# Editing a minibinder against a Pseudomonadota transcriptional regulatory protein

The target was a transcriptional regulatory protein from Pseudomonadota, or possibly one domain of it.

Target sequence: MESKTKNRESWLAAAFAALAEGGVDKVRVEVLAKALKVTKGSFYWHFRDRTDLMAALLESWKLGRIAAITDQTRLDGREPAQQLRDLLALYGGNKPRGMAIELAVRDWARRDPDAKGVIAEVDRERLRSVAGLFAALGLAPDQAFARAYLFYAFAFGQGLLAPDAAADRTERMRAICADVLVPETHKVP

Starting binder sequence: ESTDREKFFGIFMAVLFDSDTDDKEELREAMRRVAALYFDPEVAEEAMEFAEELFEEFIEEEEEEEQ

Predicted complex (target, then binder):
């Protein structure tokens, strides 16, 4: 096994893993160096300090989230109602690292103005993009935007709500909620 | 003012986190699709070359985990 060059992206990927594990307080240079099997000194070739790493982490997360929602909501021959259902399934599925990171960044934003700004940018793009799908289903602009609000309130609520119910009952309830949120093409107000 | 490399990495991580699969070819296709939305074809090809470096790194980590 040859020694690996640990570049800037290696450090950022390790920071994302730590963030998913337990939030912003888990992102520590000493812990990341140990996980990467390199010295702490090599960190300073890529980042000035932890604050610099955290800023890059936020920027990477923002860029990725905006790119993902753009891809997931583009009208490229796919049916908008199915795109909305697929997007809900993404938030409600077995992707615990993505939701863990989402909740960690939102908790970080409660006390950090830069993280708050990033969340505002991402949420603006999310609401606009999903409202675009509802508009493609025929909802008027204010209705489309309100439906996007409800869509994301439900999507994020799935990550926070811990029902004490059997898994199949939970899936059935999520399916009913999706039917409430996503109209059929010909059922517009 | 993000650099192209920063954009490539952000996209790569989002693809990785949004995917249910460890299949490298499925991850490549997802990365290619998203990069094509953001970049001219020449720059999108650079994004794919960048992604290959990271796919190799993550494959090595998974092999160590199996020990």

All structures and binding outcomes described here were predicted by computer, not measured.

## Trial 1

Changing the binder from F to T at position 17 left predicted affinity about the same. In the first helix, F17 had rested against target F16, R97 and I101, whereas the smaller threonine only grazed target R65, G98 and I101. Binder S2 picked up target L63, but the contacts did not clearly explain why losing the ring was tolerated. The starting design remained the incumbent, the best so far.

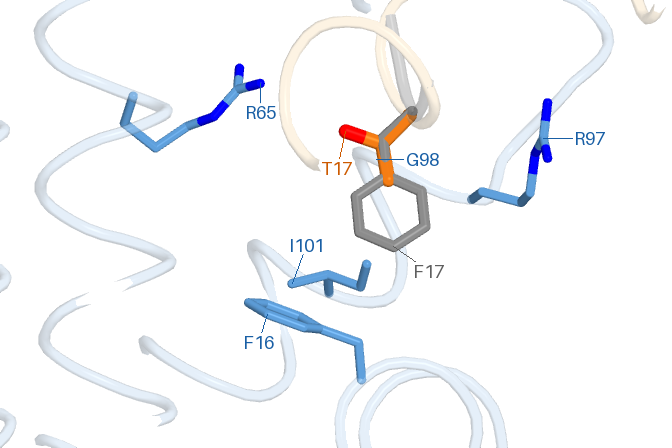
F to T at position 17, with the old side chain gray, the new one orange, and target F16, R65, R97, G98 and I101 blue. These views use one predicted model apiece and draw its polar contacts as dashes; the description keeps to bonds found in a majority of the models.

## Trial 2

With D to E at position 18, computed binding went down sharply. This first-helix aspartate had formed a salt bridge with target R65, hydrogen-bonded to Q72 and touched L90. Glutamate held only R65, although the following binder loop gained bonds to target K95. Since the charge was unchanged, the extra methylene probably made the side chain too long for this site. D18 stayed.

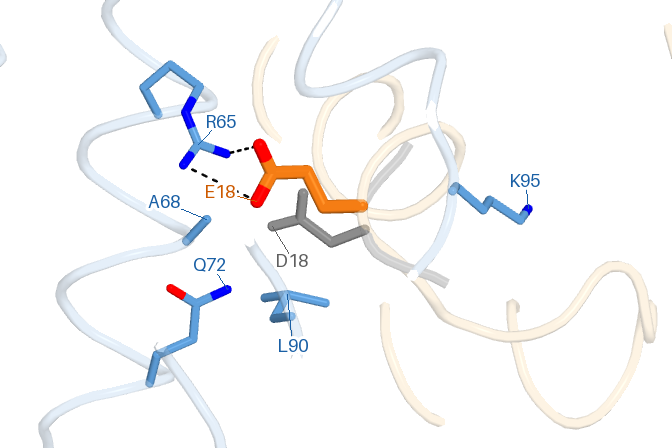
D to E at position 18, with target R65, Q72, L90 and K95.

## Trial 3

Four edits, G to A at position 10, L to W at position 54, E to A at position 57 and E to I at position 61, gave a design predicted to bind better. In the first helix, A10 settled against target S60 and L63, where glycine had made little contact. In the third, W54 covered target E9 and S10, while leucine had only brushed E9. Binder A57 gave up a hydrogen bond to target S10, and I61 had no lasting partner.

Fuller packing and alanine's preference for helices may have helped, but no edit was isolated. All four were carried forward.

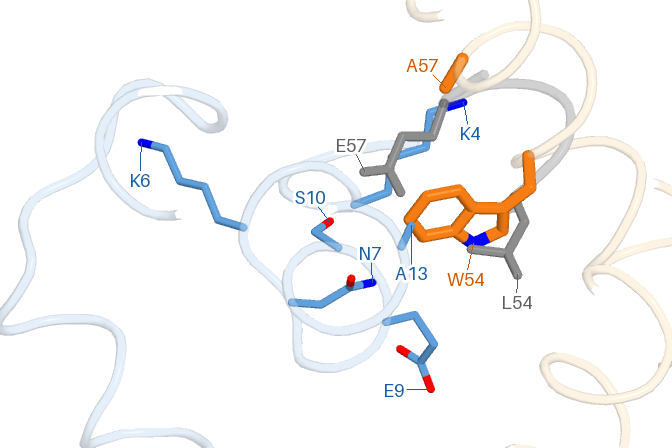
L to W at position 54 and E to A at position 57, with target N7, E9, S10 and A13.

## Trial 4

The combination of E to G at position 1, F to E at position 50 and W to L at position 54 lowered predicted affinity. Position 1 was off the interface either way, and L54 still reached target E9 and S10. Binder F50, in the third helix, had leaned on target E9, a contact that glutamate lost. Replacing a ring with an acid near another acid may have contributed. The incumbent stood.

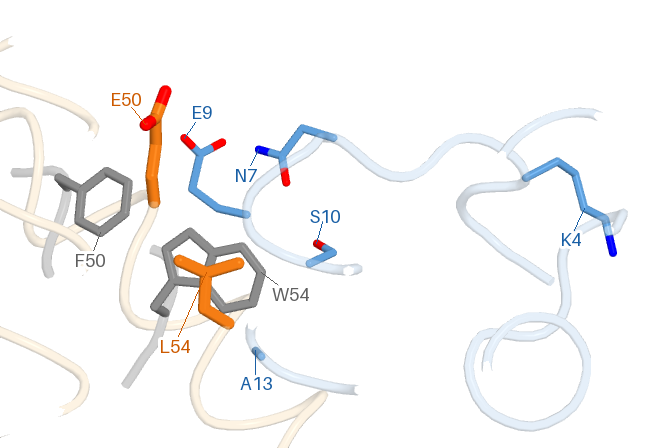
W to L at position 54 and F to E at position 50, with target N7, E9 and S10.

## Trial 5

A design carrying F to H at position 9, A to S at position 10 and F to Y at position 17 was predicted to bind far worse. Binder H9 kept target E9, L12 and A13 but lost F16. Binder S10 added a hydrogen bond to target S60, and Y17 added target R97 to its contacts with F16 and I101. Each edit made the first helix more polar, which plausibly suited this largely hydrophobic surface poorly. None was kept.

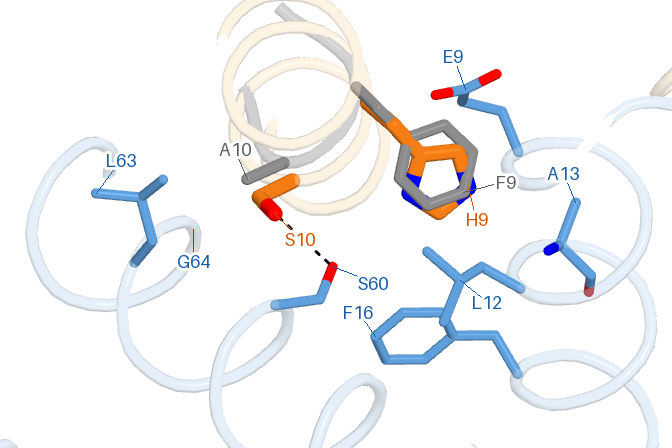
F to H at position 9 and A to S at position 10, with target L12, A13, F16, S60 and L63.

## Trial 6

After D to Q at position 20, computed binding hardly moved. This loop residue had only brushed target K95, and glutamine skimmed a wider patch, including L90 and N94, without settling. Binder T21 gained a backbone hydrogen bond to target R97, while binder R33 lost its salt bridge to target D71. Such gains and losses may have cancelled, and the incumbent stayed.

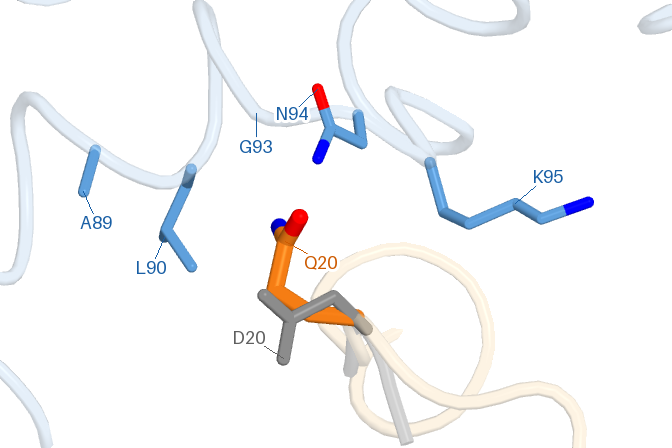
D to Q at position 20, with target A89, L90, G93, N94 and K95.

## Trial 7

Together, S to P at position 2, A to G at position 10, L to A at position 16 and W to L at position 54 were far inferior by the score. Although P2 met target L63, binder G10 lost the close fit against target S60 and L63. Position 16 lost a backbone hydrogen bond to target R97, and L54 no longer reached target S10. Thinner packing and a more flexible first helix were plausible causes. The set was discarded.

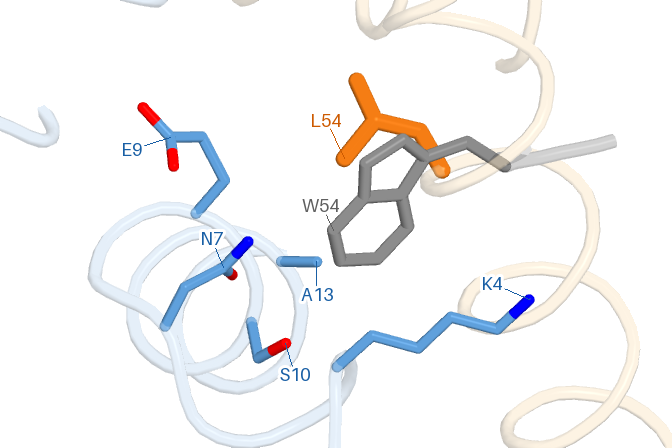
W to L at position 54, with target N7, E9, S10 and A13.

## Trial 8

The edit E to F at position 53 made no real difference to predicted affinity. The third-helix glutamate had made only glancing contact with target K4, and phenylalanine found no stable partner. A hydrophobic ring presumably offered little with nothing to bury itself against. E53 was retained.

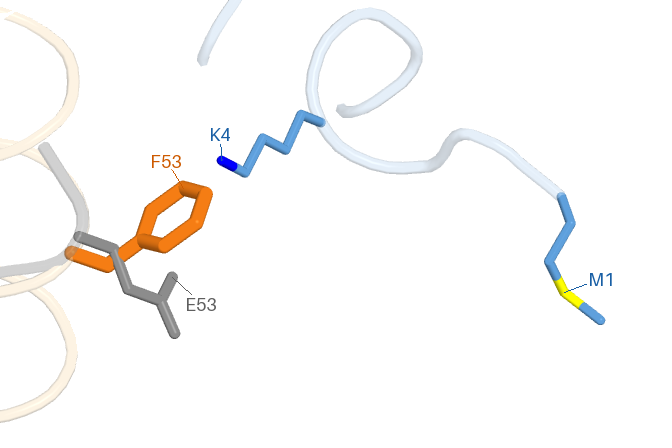
E to F at position 53, with target M1 and K4.

## Trial 9

With D to S at position 20, the design was about as likely to bind, by the model. Both side chains merely grazed target K95, and elsewhere binder E62 lost its salt bridge to target R97. As with glutamine, the loop seemed not to need a negative charge here. The incumbent was unchanged.

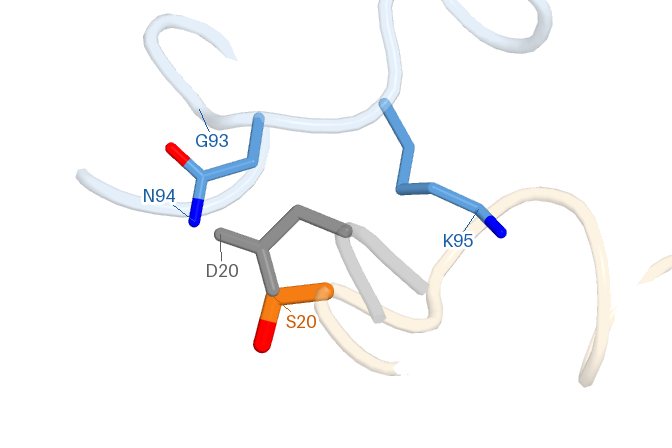
D to S at position 20, with target G93, N94 and K95.

## Trial 10

Combining A to P at position 10, L to K at position 16, Y to D at position 38 and W to F at position 54 sent computed binding far down. Binder P10 and F54 preserved their predecessors' contacts. K16, however, lost the backbone hydrogen bond to target R97, and D38, in the second helix, lost target A67. Proline cannot donate a backbone hydrogen bond, so it may also have destabilized the first helix. All four were dropped.

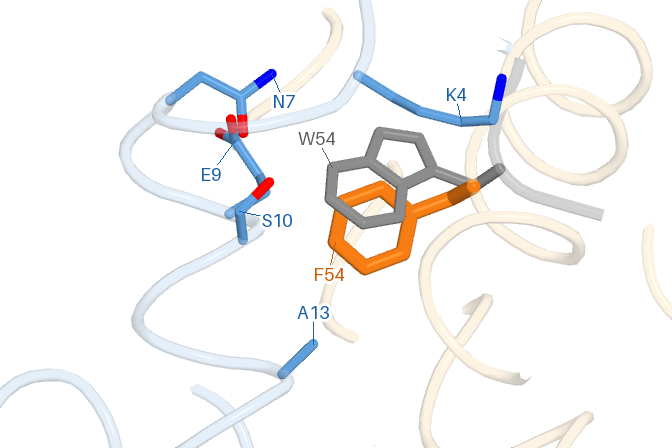
W to F at position 54, with target N7, E9, S10 and A13.

## Trial 11

The single edit A to S at position 30 raised predicted affinity. Neither residue at this second-helix site held on to the target, so the effect was presumably indirect. Binder I11 gained contact with target A67, binder D22 a salt bridge to target R97, and binder E53 a hydrogen bond to target S10. Meanwhile binder R33, L37 and F50 lost some packing. The contacts did not reveal how serine caused this shift. The design became the incumbent.

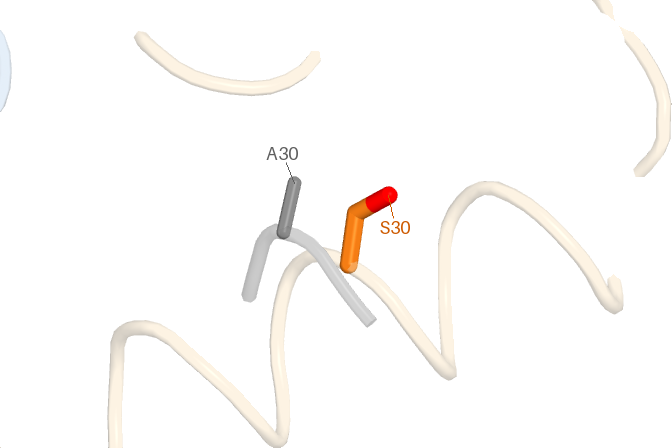
A to S at position 30, with no target residue near enough to draw.

## Trial 12

Three third-helix edits, A to L at position 47, E to A at position 64 and E to F at position 65, made the design more likely to bind, by the model. None of the old residues had engaged the target steadily. L47 still did not, and A64 only brushed target A35, but F65 lay against target A18, E21 and K26. Its ring probably extended the interface over the alanine and the aliphatic stems of the charged residues, though it was never tested alone. All three edits joined the incumbent.

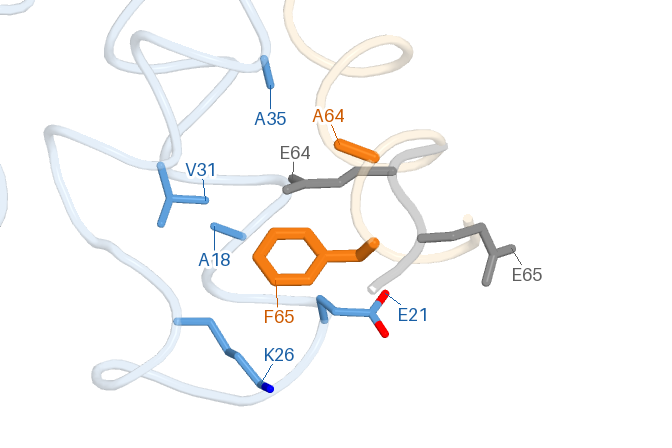
E to F at position 65 and E to A at position 64, with the old binder laid onto the new pose beside target A18, E21, K26 and A35.

## Trial 13

Changing R to K at position 33 left the design level by the score. In the second helix, arginine had formed a salt bridge with target D71 while sitting near the positive target residues R74 and R78. Lysine made no lasting contact, perhaps shedding attraction and repulsion together. R33 stayed.

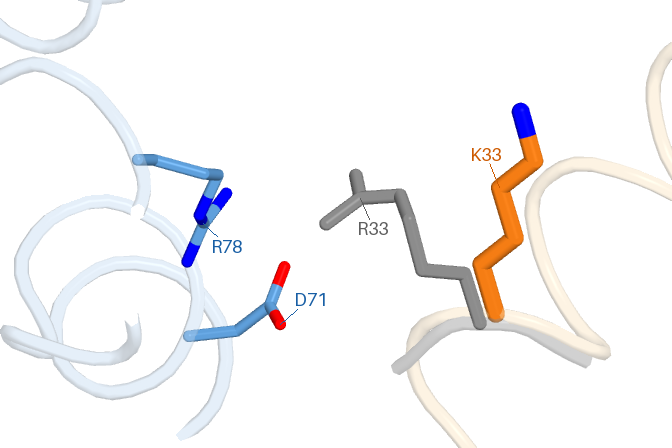
R to K at position 33, with target D71 and R78.

## Trial 14

With A to M at position 10, M to V at position 13, F to K at position 17 and F to L at position 50, the design was predicted to bind worse. Binder M10 lost target S60, V13 lost target A13, and position 50 remained marginal. Binder F17 had contacted target F16, A20, R97 and I101, whereas lysine abandoned these and brought a positive charge near target R65. Since threonine had been tolerated there earlier, repulsion or the other edits may have mattered more than the missing ring. The incumbent held.

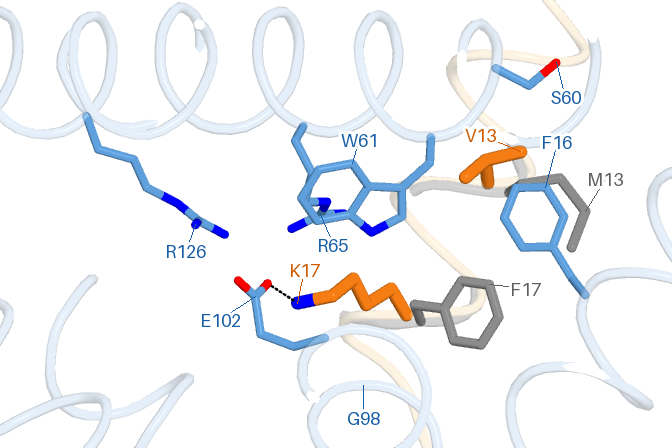
F to K at position 17 and M to V at position 13, with target F16, S60, R65 and G98.

## Trial 15

The set F to R at position 9, A to P at position 14, F to I at position 58 and F to I at position 65 gave far lower predicted affinity. The binder could not be placed reliably, so its new contacts were unknown. Previously, binder F9 and F58 had both met target F16, A14 had sat against target G64, and F65 had covered target A18. A charge in a hydrophobic patch, a proline within a helix or the lost rings could each have been responsible. Nothing was kept.

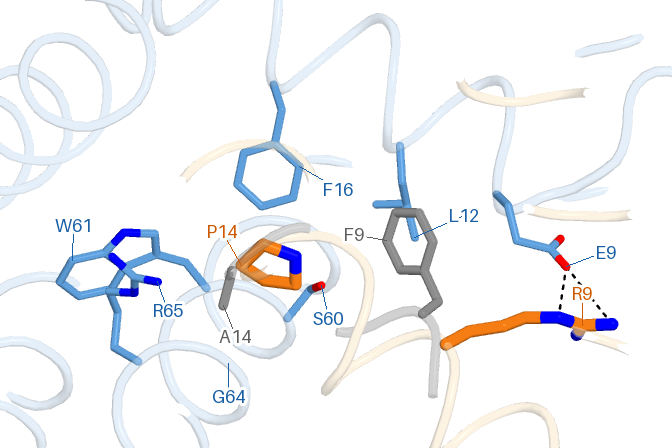
F to R at position 9 and A to P at position 14, with target E9, L12, F16 and G64.

## Trial 16

Making R to K at position 33, Y to N at position 38, F to Y at position 58 and E to L at position 60 left computed binding essentially unchanged. K33 again let go of target D71, while N38 traded contact with target A67 for a hydrogen bond to that aspartate. Y58 kept target F16, A17 and R97 and added A13, and L60 settled on target L36. These exchanges appeared to balance and were not adopted.

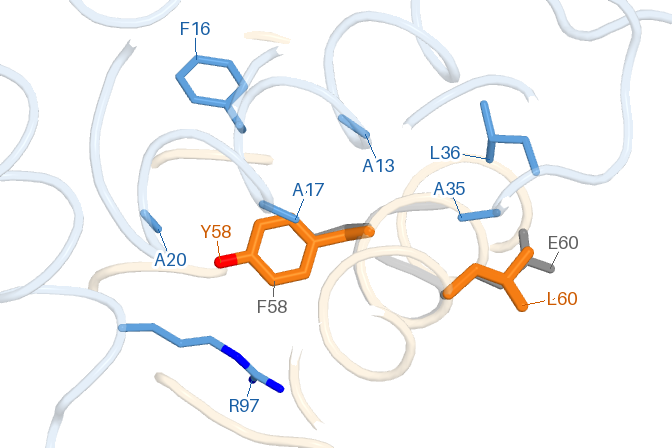
F to Y at position 58 and E to L at position 60, with target A13, F16, A17, L36 and R97.

## Trial 17

The edits E to R at position 6, D to G at position 20 and E to D at position 62 were together inferior by the score. In the first helix, E6 had formed a salt bridge with target R8, and arginine put a second positive charge there instead. G20 loosened contact with target K95, while D62 preserved the salt bridge to target R97. Repulsion was a plausible cause, since the E6 bridge had vanished without apparent cost in trials 13 and 16. The incumbent remained.

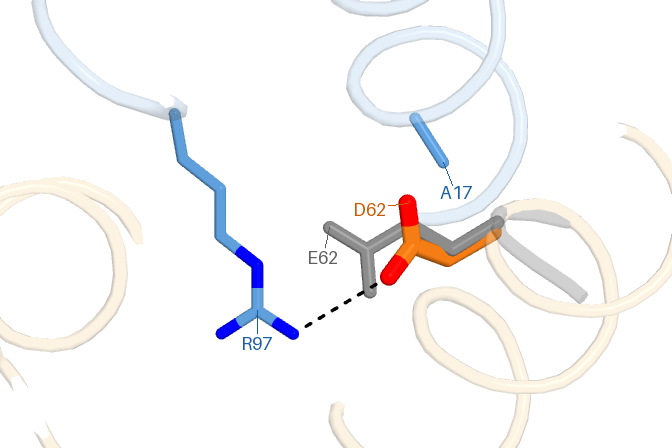
E to D at position 62, with target A17 and R97.

## Trial 18

After I to K at position 59, the design was predicted to bind about equally well. The third-helix isoleucine had only skimmed target R97. Lysine placed its positive charge near that arginine, and binder F58 lost contact with target F16. The contacts did not explain why this was tolerated, and the edit was not kept.

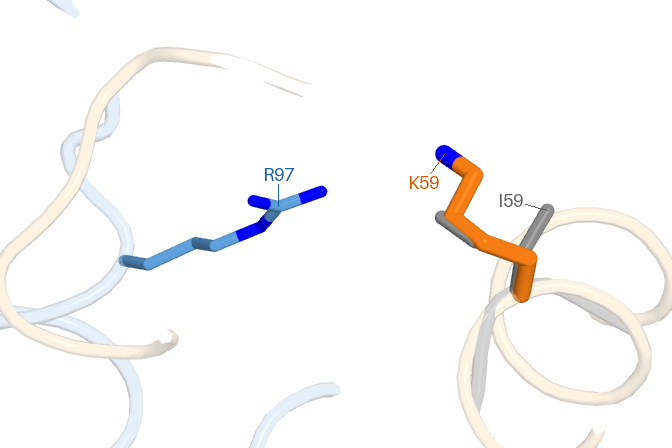
I to K at position 59, with target R97.

## The final design and what the target favored

The best design came from trial 12, included the edits of trials 3 and 11, and was predicted to bind far better than the start, with a confidently modelled interface.

Final binder sequence: ESTDREKFFAIFMAVLFDSDTDDKEELRESMRRVAALYFDPEVAEELMEFAEEWFEAFIEIEEAFEQ

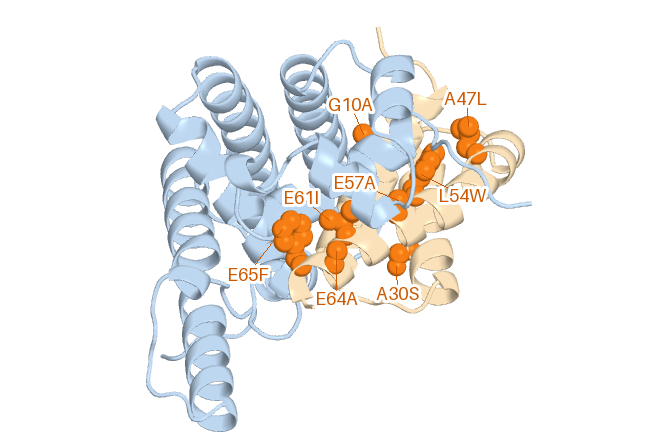
The final complex, with the target pale blue, the binder pale orange and side chains that differ from the start as orange spheres.

The predictions favored a hydrophobic face on the binder's first helix, with F9, M13 and F17 around target F16 and the small A10 and A14 against target S60, L63 and G64. The clearest single preference was for aspartate at position 18, whose short reach met target R65, Q72 and L90. Along the third helix, the favored design laid bulky nonpolar W54, F58, I61 and F65 across target E9, F16, A17, A18 and L32, although their separate contributions were not established. Binder acids E6, D22 and E62 complemented target R8 and R97. In the second helix, V34, L37 and Y38 covered target A67, D71 and R74, and serine was preferred to alanine at position 30 without making contact itself.

Single edits at binder positions 17, 20, 33, 53 and 59 were tolerated but brought no predicted gain. The predictions argued against lengthening D18 and, less certainly because those edits came in groups, against proline in the first helix, polar residues at positions 9 and 10, smaller residues at positions 10 and 54, and positive charges facing target R8 or R65.